# Designing a minibinder against BH2346

A surface built from helices poses a problem of mixed chemistry. At this site on BH2346, a protein from Bacillaceae, leucines, isoleucines and aromatic rings lie among acidic and basic side chains. A binder has to cover nonpolar surface without stranding polar groups away from both water and a partner.

The target sequence: MDYSSKISSLTSEINQLNSVIREVSRNREELAHARYKLLNKKGDLASDARWIHEPENGHDQSRGVISSEHDDARNSIERAYADSPKQIQEMIDAIDQERNRLSREIDHKRASIASRRSRITALKAKQRLHDQKG

The starting design, an 80-residue minibinder that presents two helices to the target: DEQAAYRAAAVRRFETLRDEIKEGVEILLRTLARRASSSSGSAPATRRAARDLQEAYRVLMRAMDRPLAALEAEPEEEEE

Predicted structure:
């Protein structure tokens, strides 16, 4: 019995799995970089919220003007400064979910490679035994 | 006039932050789109991840664009 065709097929599958691992790892790194940028901007928004929420020392020259239009606009931007970091955090959480999925994909593919290497070793041993008997 | 300058500065600060976030996320989405197009494995999962992140990005952009629209509409009565 000749096992060479099956060994060749398993070897090709290992090579494909390694290629996928390299690509997934690069994508995981890119997600980490995007996450870092979003985290920095979330911090920037939090820092800026103090400025927009309570102008100090005469920065707001409109202090003597009382109108519902000014209150509505101030409330709208204050709400956005409060809400935008929450939305950024939701995006960070989605990125973290995807990074975890990519890590699990890599681990699964490494296990598949190990399994295929074991099968190749066993098939090569069977081939040697077969060649000796026959 | 000083009210207008205050509002313009607030709009500019918020627009700057929104644009920096947009640029970073658009790089991320392009990366996932390239992976989904060129990868022979996991392409359906990658396309799903790209769609999920694109939806989250749309929600984020709407949240950031609301205050910009409110600031641009505010003081129509004062600017006339």
């Amino acid at each position: 019995m000749d096992y060479s065709s099956k060994i060749s097929s398993l070897t090709s599958e290992i090579n494909q799995l390694n290629s996928v691992i390299r690509e997934v790892s690069r994508n995981r790194e890119e997600l980490a970089h995007a996450r870092y940028k979003l985290l920095n901007k979330k911090g920037d928004l939090a820092s800026d919220a103090r400025w927009i929420h309570e102008p100090e020392n005469g920065h707001d020259q409109s202090r003597g003007v009382i109108s519902s239009e000014h209150d509505d606009a101030r409330n709208s931007i204050e709400r956005a400064y409060a809400d935008s970091p929450k939305q950024i955090q939701e995006m960070i959480d989605a990125i973290d979910q995807e990074r975890n999925r990519l890590s699990r994909e890599i681990d699964h593919k490494r296990a598949s490679i190990a399994s295929r290497r074991s099968r190749i070793t066993a098939l090569k041993a069977k081939q040697r035994l077969h060649d000796q008997k026959g | 006039d000083e009210q207008a300058a205050y509002r313009a500065a607030a709009v500019r600060r918020f627009e700057t932050l929104r644009d920096e976030i947009k640029e970073g996320v658009e790089i991320l989405l392009r990366t996932l789109a390239r992976r989904a197009s060129s990868s022979s494995g996991s392409a359906p999962a990658t396309r799903r991840a790209a769609r999920d992140l694109q939806e989250a990005y749309r929600v984020l952009m709407r949240a950031m664009d609301r205050p910009l629209a409110a600031l641009e509409a505010e003081p129509e009565e004062e600017e006339e």

All structures and binding effects here are computed estimates that await experimental testing. Each trial mutates the binder and is compared with the reference, the best design up to that point.

## Trial 1: R35→V, S39→A, E78→Q

Together these mutations are predicted to be neutral, and the reference stays. On the binder's first helix, R35 rests against target N27 and forms a salt bridge with target E105. Valine keeps only the N27 contact, while binder positions 39 and 78 have no lasting partner before or after. New contacts, including a hydrogen bond from binder T46 to target E98, may offset the lost bridge.

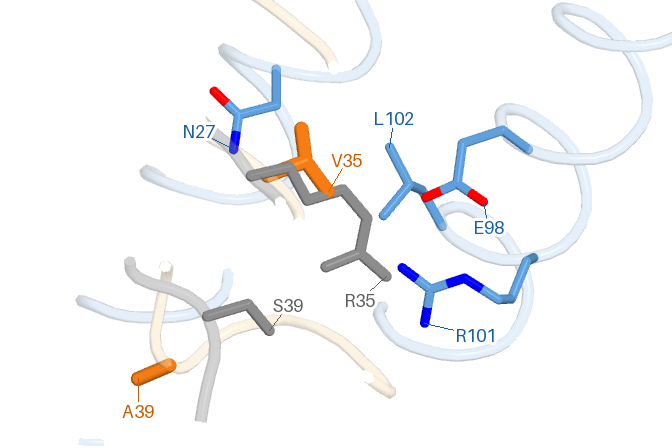
R35→V and S39→A near target N27, E98, R101 and L102, with the old binder overlaid on the new pose (old side chains gray, new ones orange, target residues blue). The close-ups each come from a single predicted structure, whose polar contacts are dashed; a bond that most other predictions lack is treated as absent in the text.

## Trial 2: R35→E, L60→I

Predicted affinity falls, and the pair is dropped. The variant cannot be placed reliably, so we reason from the reference. Glutamate at 35 would face target E105 with a like charge. On the second helix, isoleucine would alter how binder L60 fits against target Q87 and I88. Either change could be responsible.

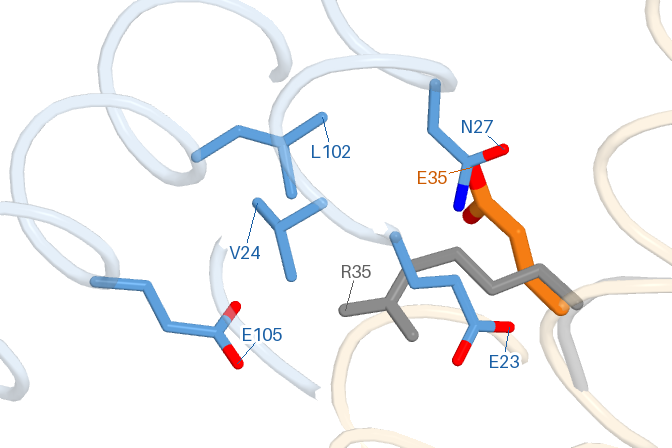
R35→E, overlaid on the earlier pose, with target E23, V24, N27, L102 and E105.

## Trial 3: R13→L, I21→V

This variant is a poorer predicted binder and is set aside. Binder R13 lies against target W51 and pairs with target D48, a salt bridge leucine cannot make. Valine shortens binder I21, which contacts target K41 and I88. Both losses are plausible causes, but no dependable pose emerges.

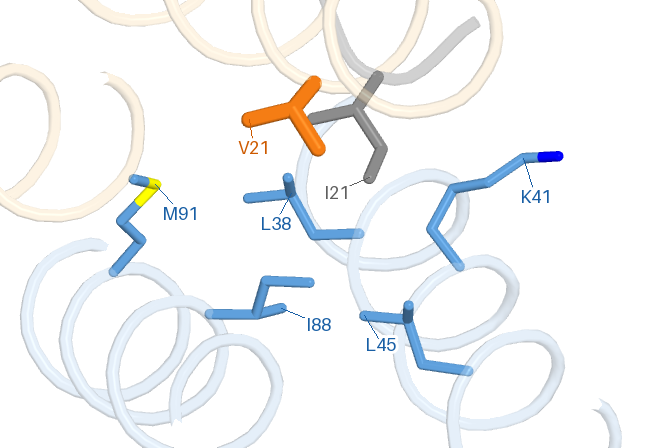
I21→V beside target L38, K41, L45, I88 and M91.

## Trial 4: A49→H

The mutation is predicted to be deleterious, so alanine stays. Binder A49, on the second helix, only grazes target E98. The variant's placement is uncertain, but an imidazole ring may need more room than the gap between the helices allows.

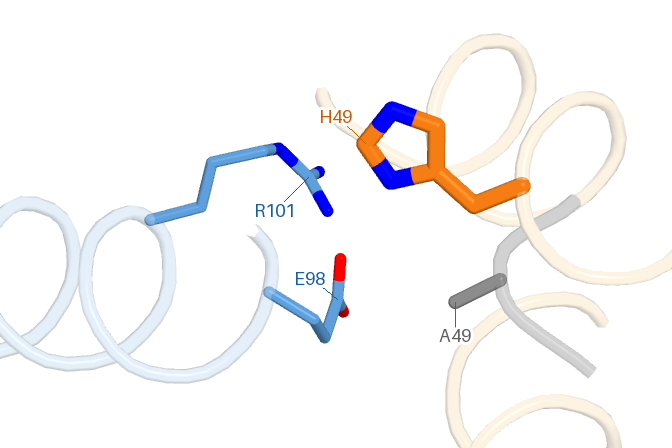
A49→H near target E98 and R101.

## Trial 5: L17→M

Predicted affinity is essentially unchanged, and leucine is retained. Binder L17, midway along the first helix, sits against target D44 and L45. Methionine keeps both contacts and also reaches target D48. A longer nonpolar chain apparently has little to gain among carboxylates.

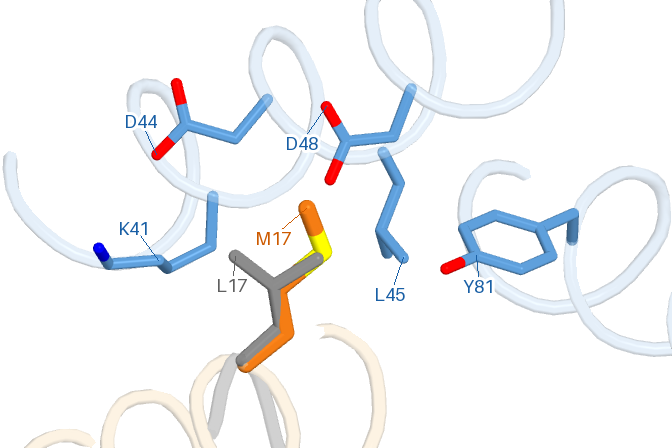
L17→M among target K41, D44, L45, D48 and Y81.

## Trial 6: I21→T

Predicted affinity drops, and the mutation is discarded. Threonine keeps isoleucine's β-branch but is smaller and carries a hydroxyl. Although the new pose is unresolved, the result suggests that target I88 and the hydrocarbon stem of target K41 favor a full nonpolar partner.

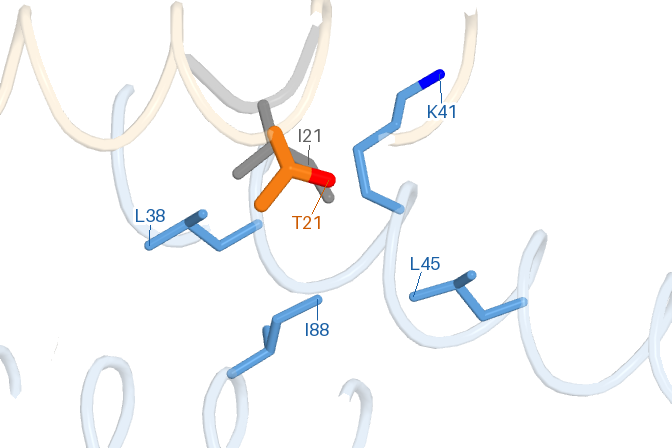
I21→T with target L38, K41, L45 and I88.

## Trial 7: Y6→R

This mutation is predicted to be strongly beneficial, and the variant becomes the reference. Near the start of the first helix, binder Y6 packs against target W51, whereas arginine hardly meets that ring. Elsewhere, binder V11 takes over from P67 against target I77, and the backbone of binder F14 gains a hydrogen bond to target Y81. The helix may be settling differently, since the local contact does not explain the gain.

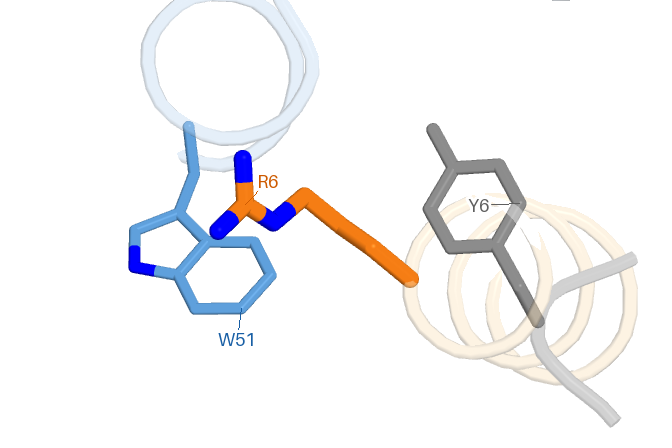
Y6→R beside target W51, with the old binder overlaid on the new pose.

## Trial 8: R13→M, F14→Y

Predicted affinity falls sharply, so neither mutation is kept. Methionine gives up the salt bridge from binder R13 to target D48. Binder F14 nestles among target L45, I77, A80 and Y81, a largely nonpolar patch where an added hydroxyl might lack a partner. With no trustworthy pose, the two effects cannot be separated.

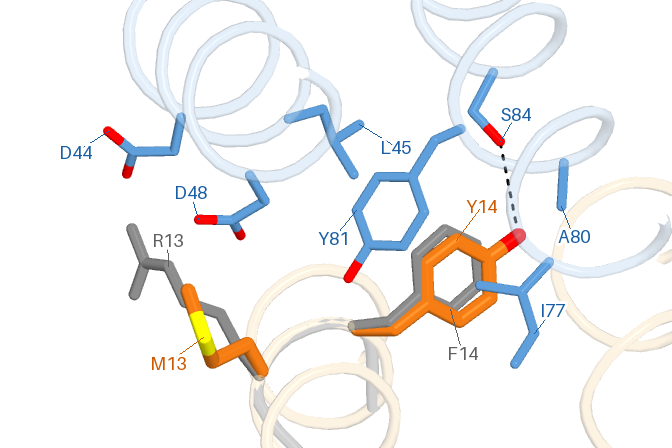
F14→Y and R13→M with target D44, L45, D48, I77, A80, Y81 and S84.

## Trial 9: L28→H, A49→K

The result is a much poorer predicted binder, and the reference stands. Binder L28 contacts target L31, A34 and I95, a nonpolar setting that may not suit histidine. Lysine at 49 could in principle pair with target E98, but might crowd it as histidine perhaps does. The complex is too uncertain to check either idea.

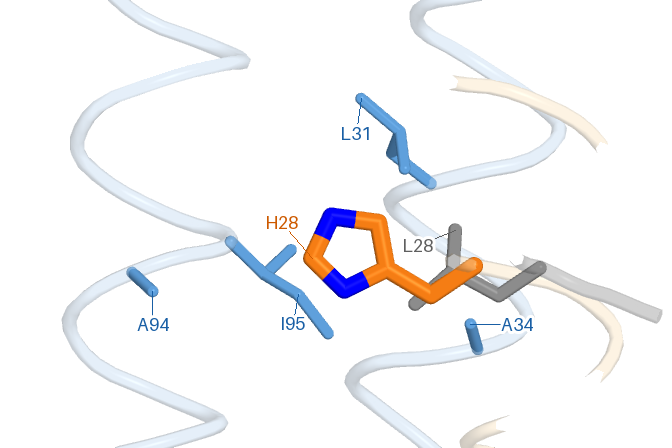
L28→H near target L31, A34, A94 and I95.

## Trial 10: A56→I, E77→D

This pair is predicted to be deleterious and is dropped. On the second helix, isoleucine keeps the contact of binder A56 with target M91 and adds target E90. Aspartate at binder position 77 loses a glancing contact with target H70. These changes do not clearly explain the decline, and more contact need not mean a better fit.

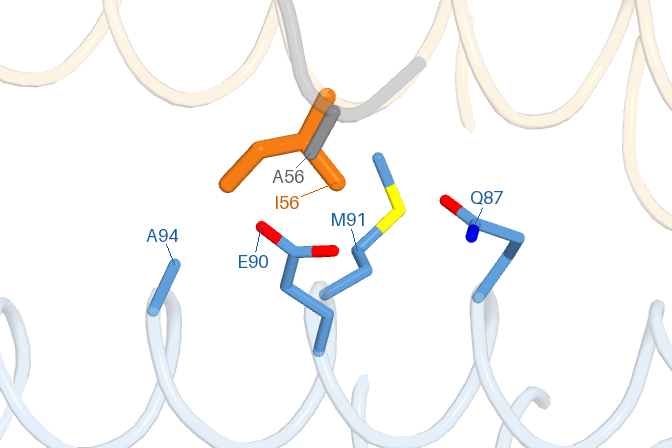
A56→I with target Q87, E90, M91 and A94.

## Trial 11: L60→M, A63→M, E74→D

A large fall in predicted affinity leaves the reference in place. Binder L60 rests on target Q87 and I88, A63 skims target A80 and Q87, and E74 brushes target E69 and A73. Two methionines a helical turn apart might overfill the interface, though the variant has no reliable pose to confirm this.

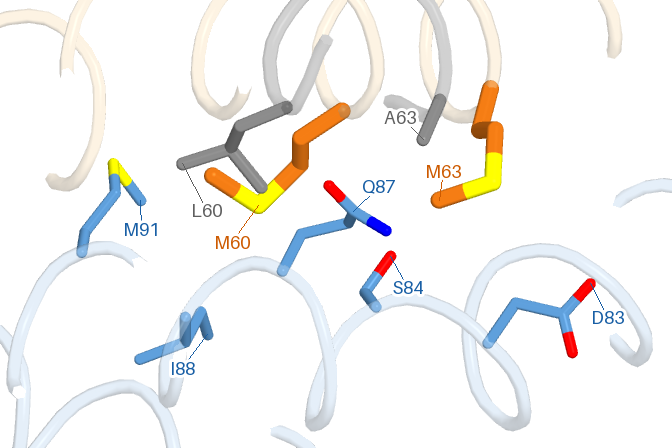
L60→M and A63→M near target D83, S84, Q87, I88 and M91.

## Trial 12: R7→E, V11→I, V59→Q

The combination is predicted to be neutral and is not adopted. Binder R7 lies loosely by target H70 and R74, while its glutamate replacement leans on target I77. Isoleucine at 11 preserves valine's contact with I77. Glutamine at 59 loosens the packing on target Q87. These positions seem tolerant, unless small effects cancel.

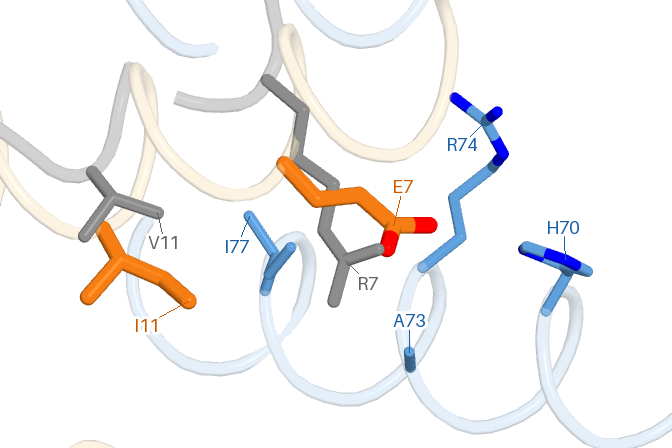
R7→E and V11→I with target H70, A73, R74 and I77.

## Trial 13: R7→D, F14→G

Predicted affinity drops steeply, and both mutations are discarded. The model finds no convincing pose. Glycine removes the ring that covers target L45, I77, A80 and Y81, and it also tends to destabilize helices. Because binder position 7 has tolerated an acid, F14→G is the likelier cause, though it is not tested alone.

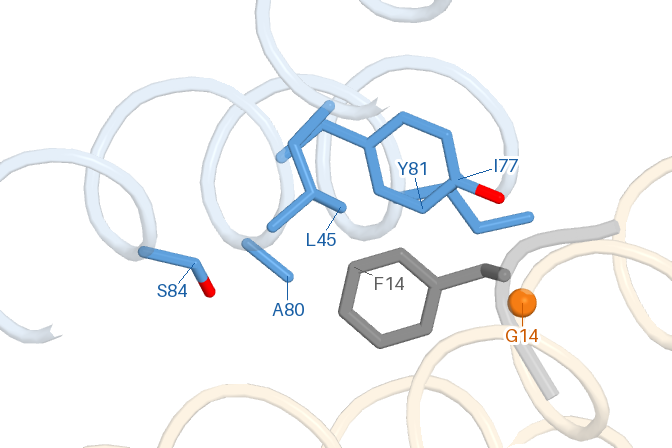
F14→G facing target L45, I77, A80, Y81 and S84.

## Trial 14: V11→A, A45→V, P67→A

This set is predicted to be strongly deleterious and is not kept. The alanines trim binder V11, which contacts target I77, and binder P67, which contacts target S76 and A80. Valine adds a branched side chain beside target R101. Lost packing along the target helix is one possible cause, but the pose is undetermined.

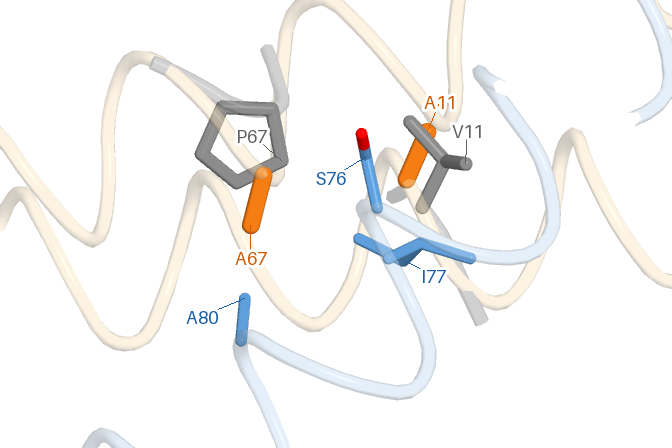
P67→A and V11→A, overlaid on the earlier pose, with target S76, I77 and A80.

## Trial 15: L17→D, G24→I, A63→G

Predicted affinity rises sharply, and all three mutations enter the reference. Binder L17 offers only packing against target D44 and L45. Aspartate keeps the L45 contact, forms a salt bridge with target K41 and accepts a hydrogen bond from target Y81, although it sits near the like charge of target D48.

Binder G24 has no steady partner, whereas isoleucine reaches target A34, K37 and L38. Position 63 remains marginal. The polar pairing and the newly covered nonpolar patch probably both help, but their shares are unknown.

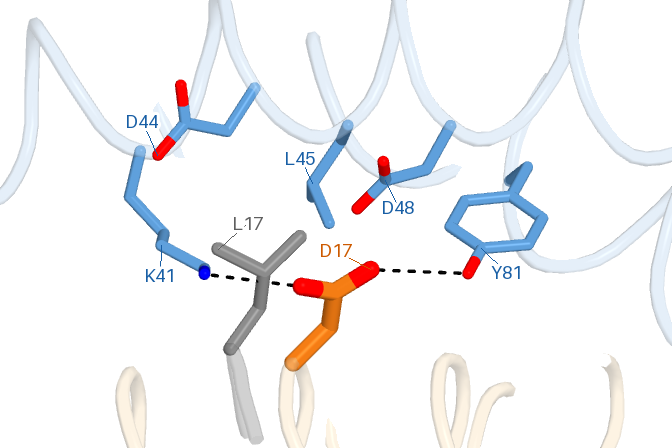
L17→D among target K41, D44, L45, D48 and Y81.

## Trial 16: R6→E, R13→P, E20→R

The variant is a poorer predicted binder, so the reference holds. Binder R6 now lies against target E56, a contact glutamate loses. Proline at 13 still touches target W51 but cannot bridge to target D48, and may distort the helix. Arginine at 20 stays against target K41 without glutamate's salt bridge. Each mutation removes a charge that complements its target neighbor, which may explain the fall.

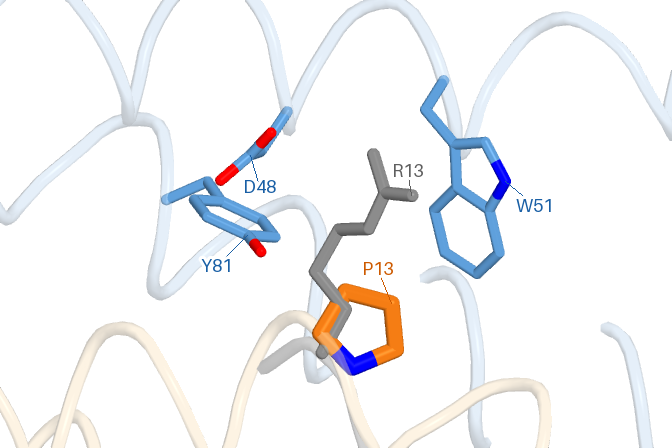
R13→P near target D48, W51 and Y81.

## Trial 17: P67→T

This mutation is predicted to be deleterious, and proline stays. Binder P67 contacts target S76 and I77, while threonine shifts to I77 and A80. Binder F14 meanwhile loses its packing on those same two residues. Proline's compact ring may therefore help keep the neighboring phenylalanine seated.

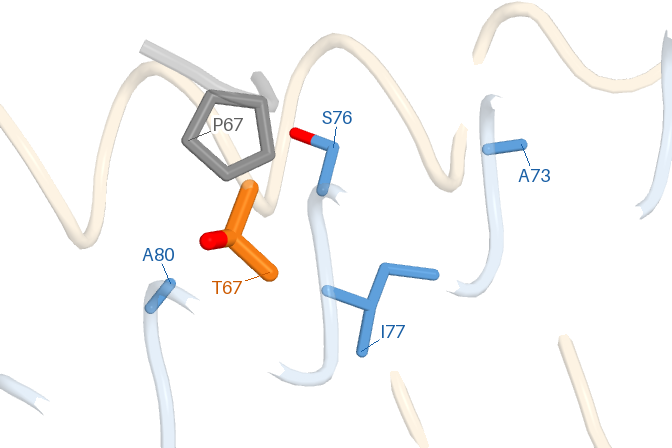
P67→T with target A73, S76, I77 and A80.

## Trial 18: L28→A, A45→E

Predicted affinity rises, and this variant becomes the reference. Alanine at binder position 28 keeps target I95 but gives up target L31 and A34. With binder I24 now covering A34, a smaller residue may fit more comfortably. Glutamate at 45 remains against target R101, which binder S42 now also contacts. The opposite charges may help, although no salt bridge appears, and neither mutation can be credited alone.

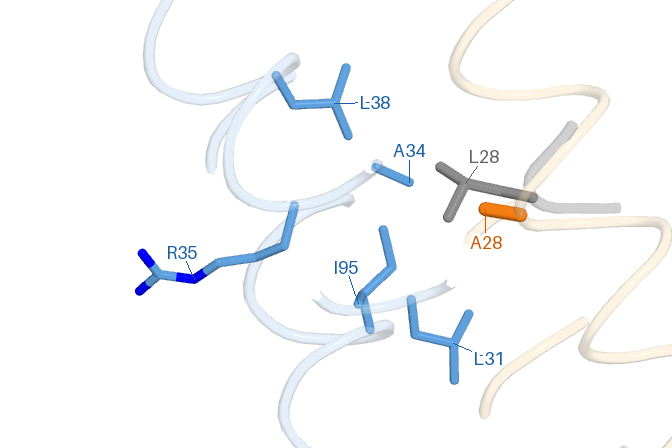
L28→A near target L31, A34, R35, L38 and I95.

## The resulting design

The best design overall comes from trial 18 and carries Y6→R, L17→D, G24→I, L28→A, A45→E and A63→G. It is a far better predicted binder than the starting design, and its interface is modelled with confidence.

Its sequence: DEQAARRAAAVRRFETDRDEIKEIVEIALRTLARRASSSSGSAPETRRAARDLQEAYRVLMRGMDRPLAALEAEPEEEEE

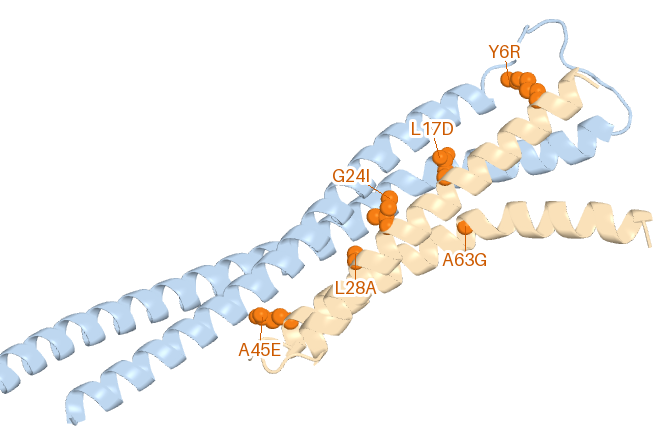
The whole final complex, with the target pale blue, the binder pale orange and side chains that differ from the start as orange spheres.

## What this target wants from a binder

The predictions favor a nonpolar stripe along the binder's first helix: phenylalanine at 14 against target I77, A80 and Y81, isoleucine at 21 against target K41, and isoleucine at 24 against target A34, K37 and L38. Alanine suffices at 28 in that setting. On the second helix, they favor keeping L60 by target S84 and Q87, and P67 by target S76 and I77.

Around this stripe, the favored design matches charges. Binder R6 pairs with target E56, R13 with target D48, and both D17 and E20 with target K41, while binder E45 lies beside target R101. Binder R35 bridges to target E105, though that pairing appears dispensable.

Single mutations give the firmest guidance: they favor arginine over tyrosine at 6 and argue against threonine at 21 or 67 and histidine at 49. Combined mutations suggest, less certainly, that one should avoid replacing F14, removing the charge at 13, putting histidine at 28 or adding bulk at 56 and 63.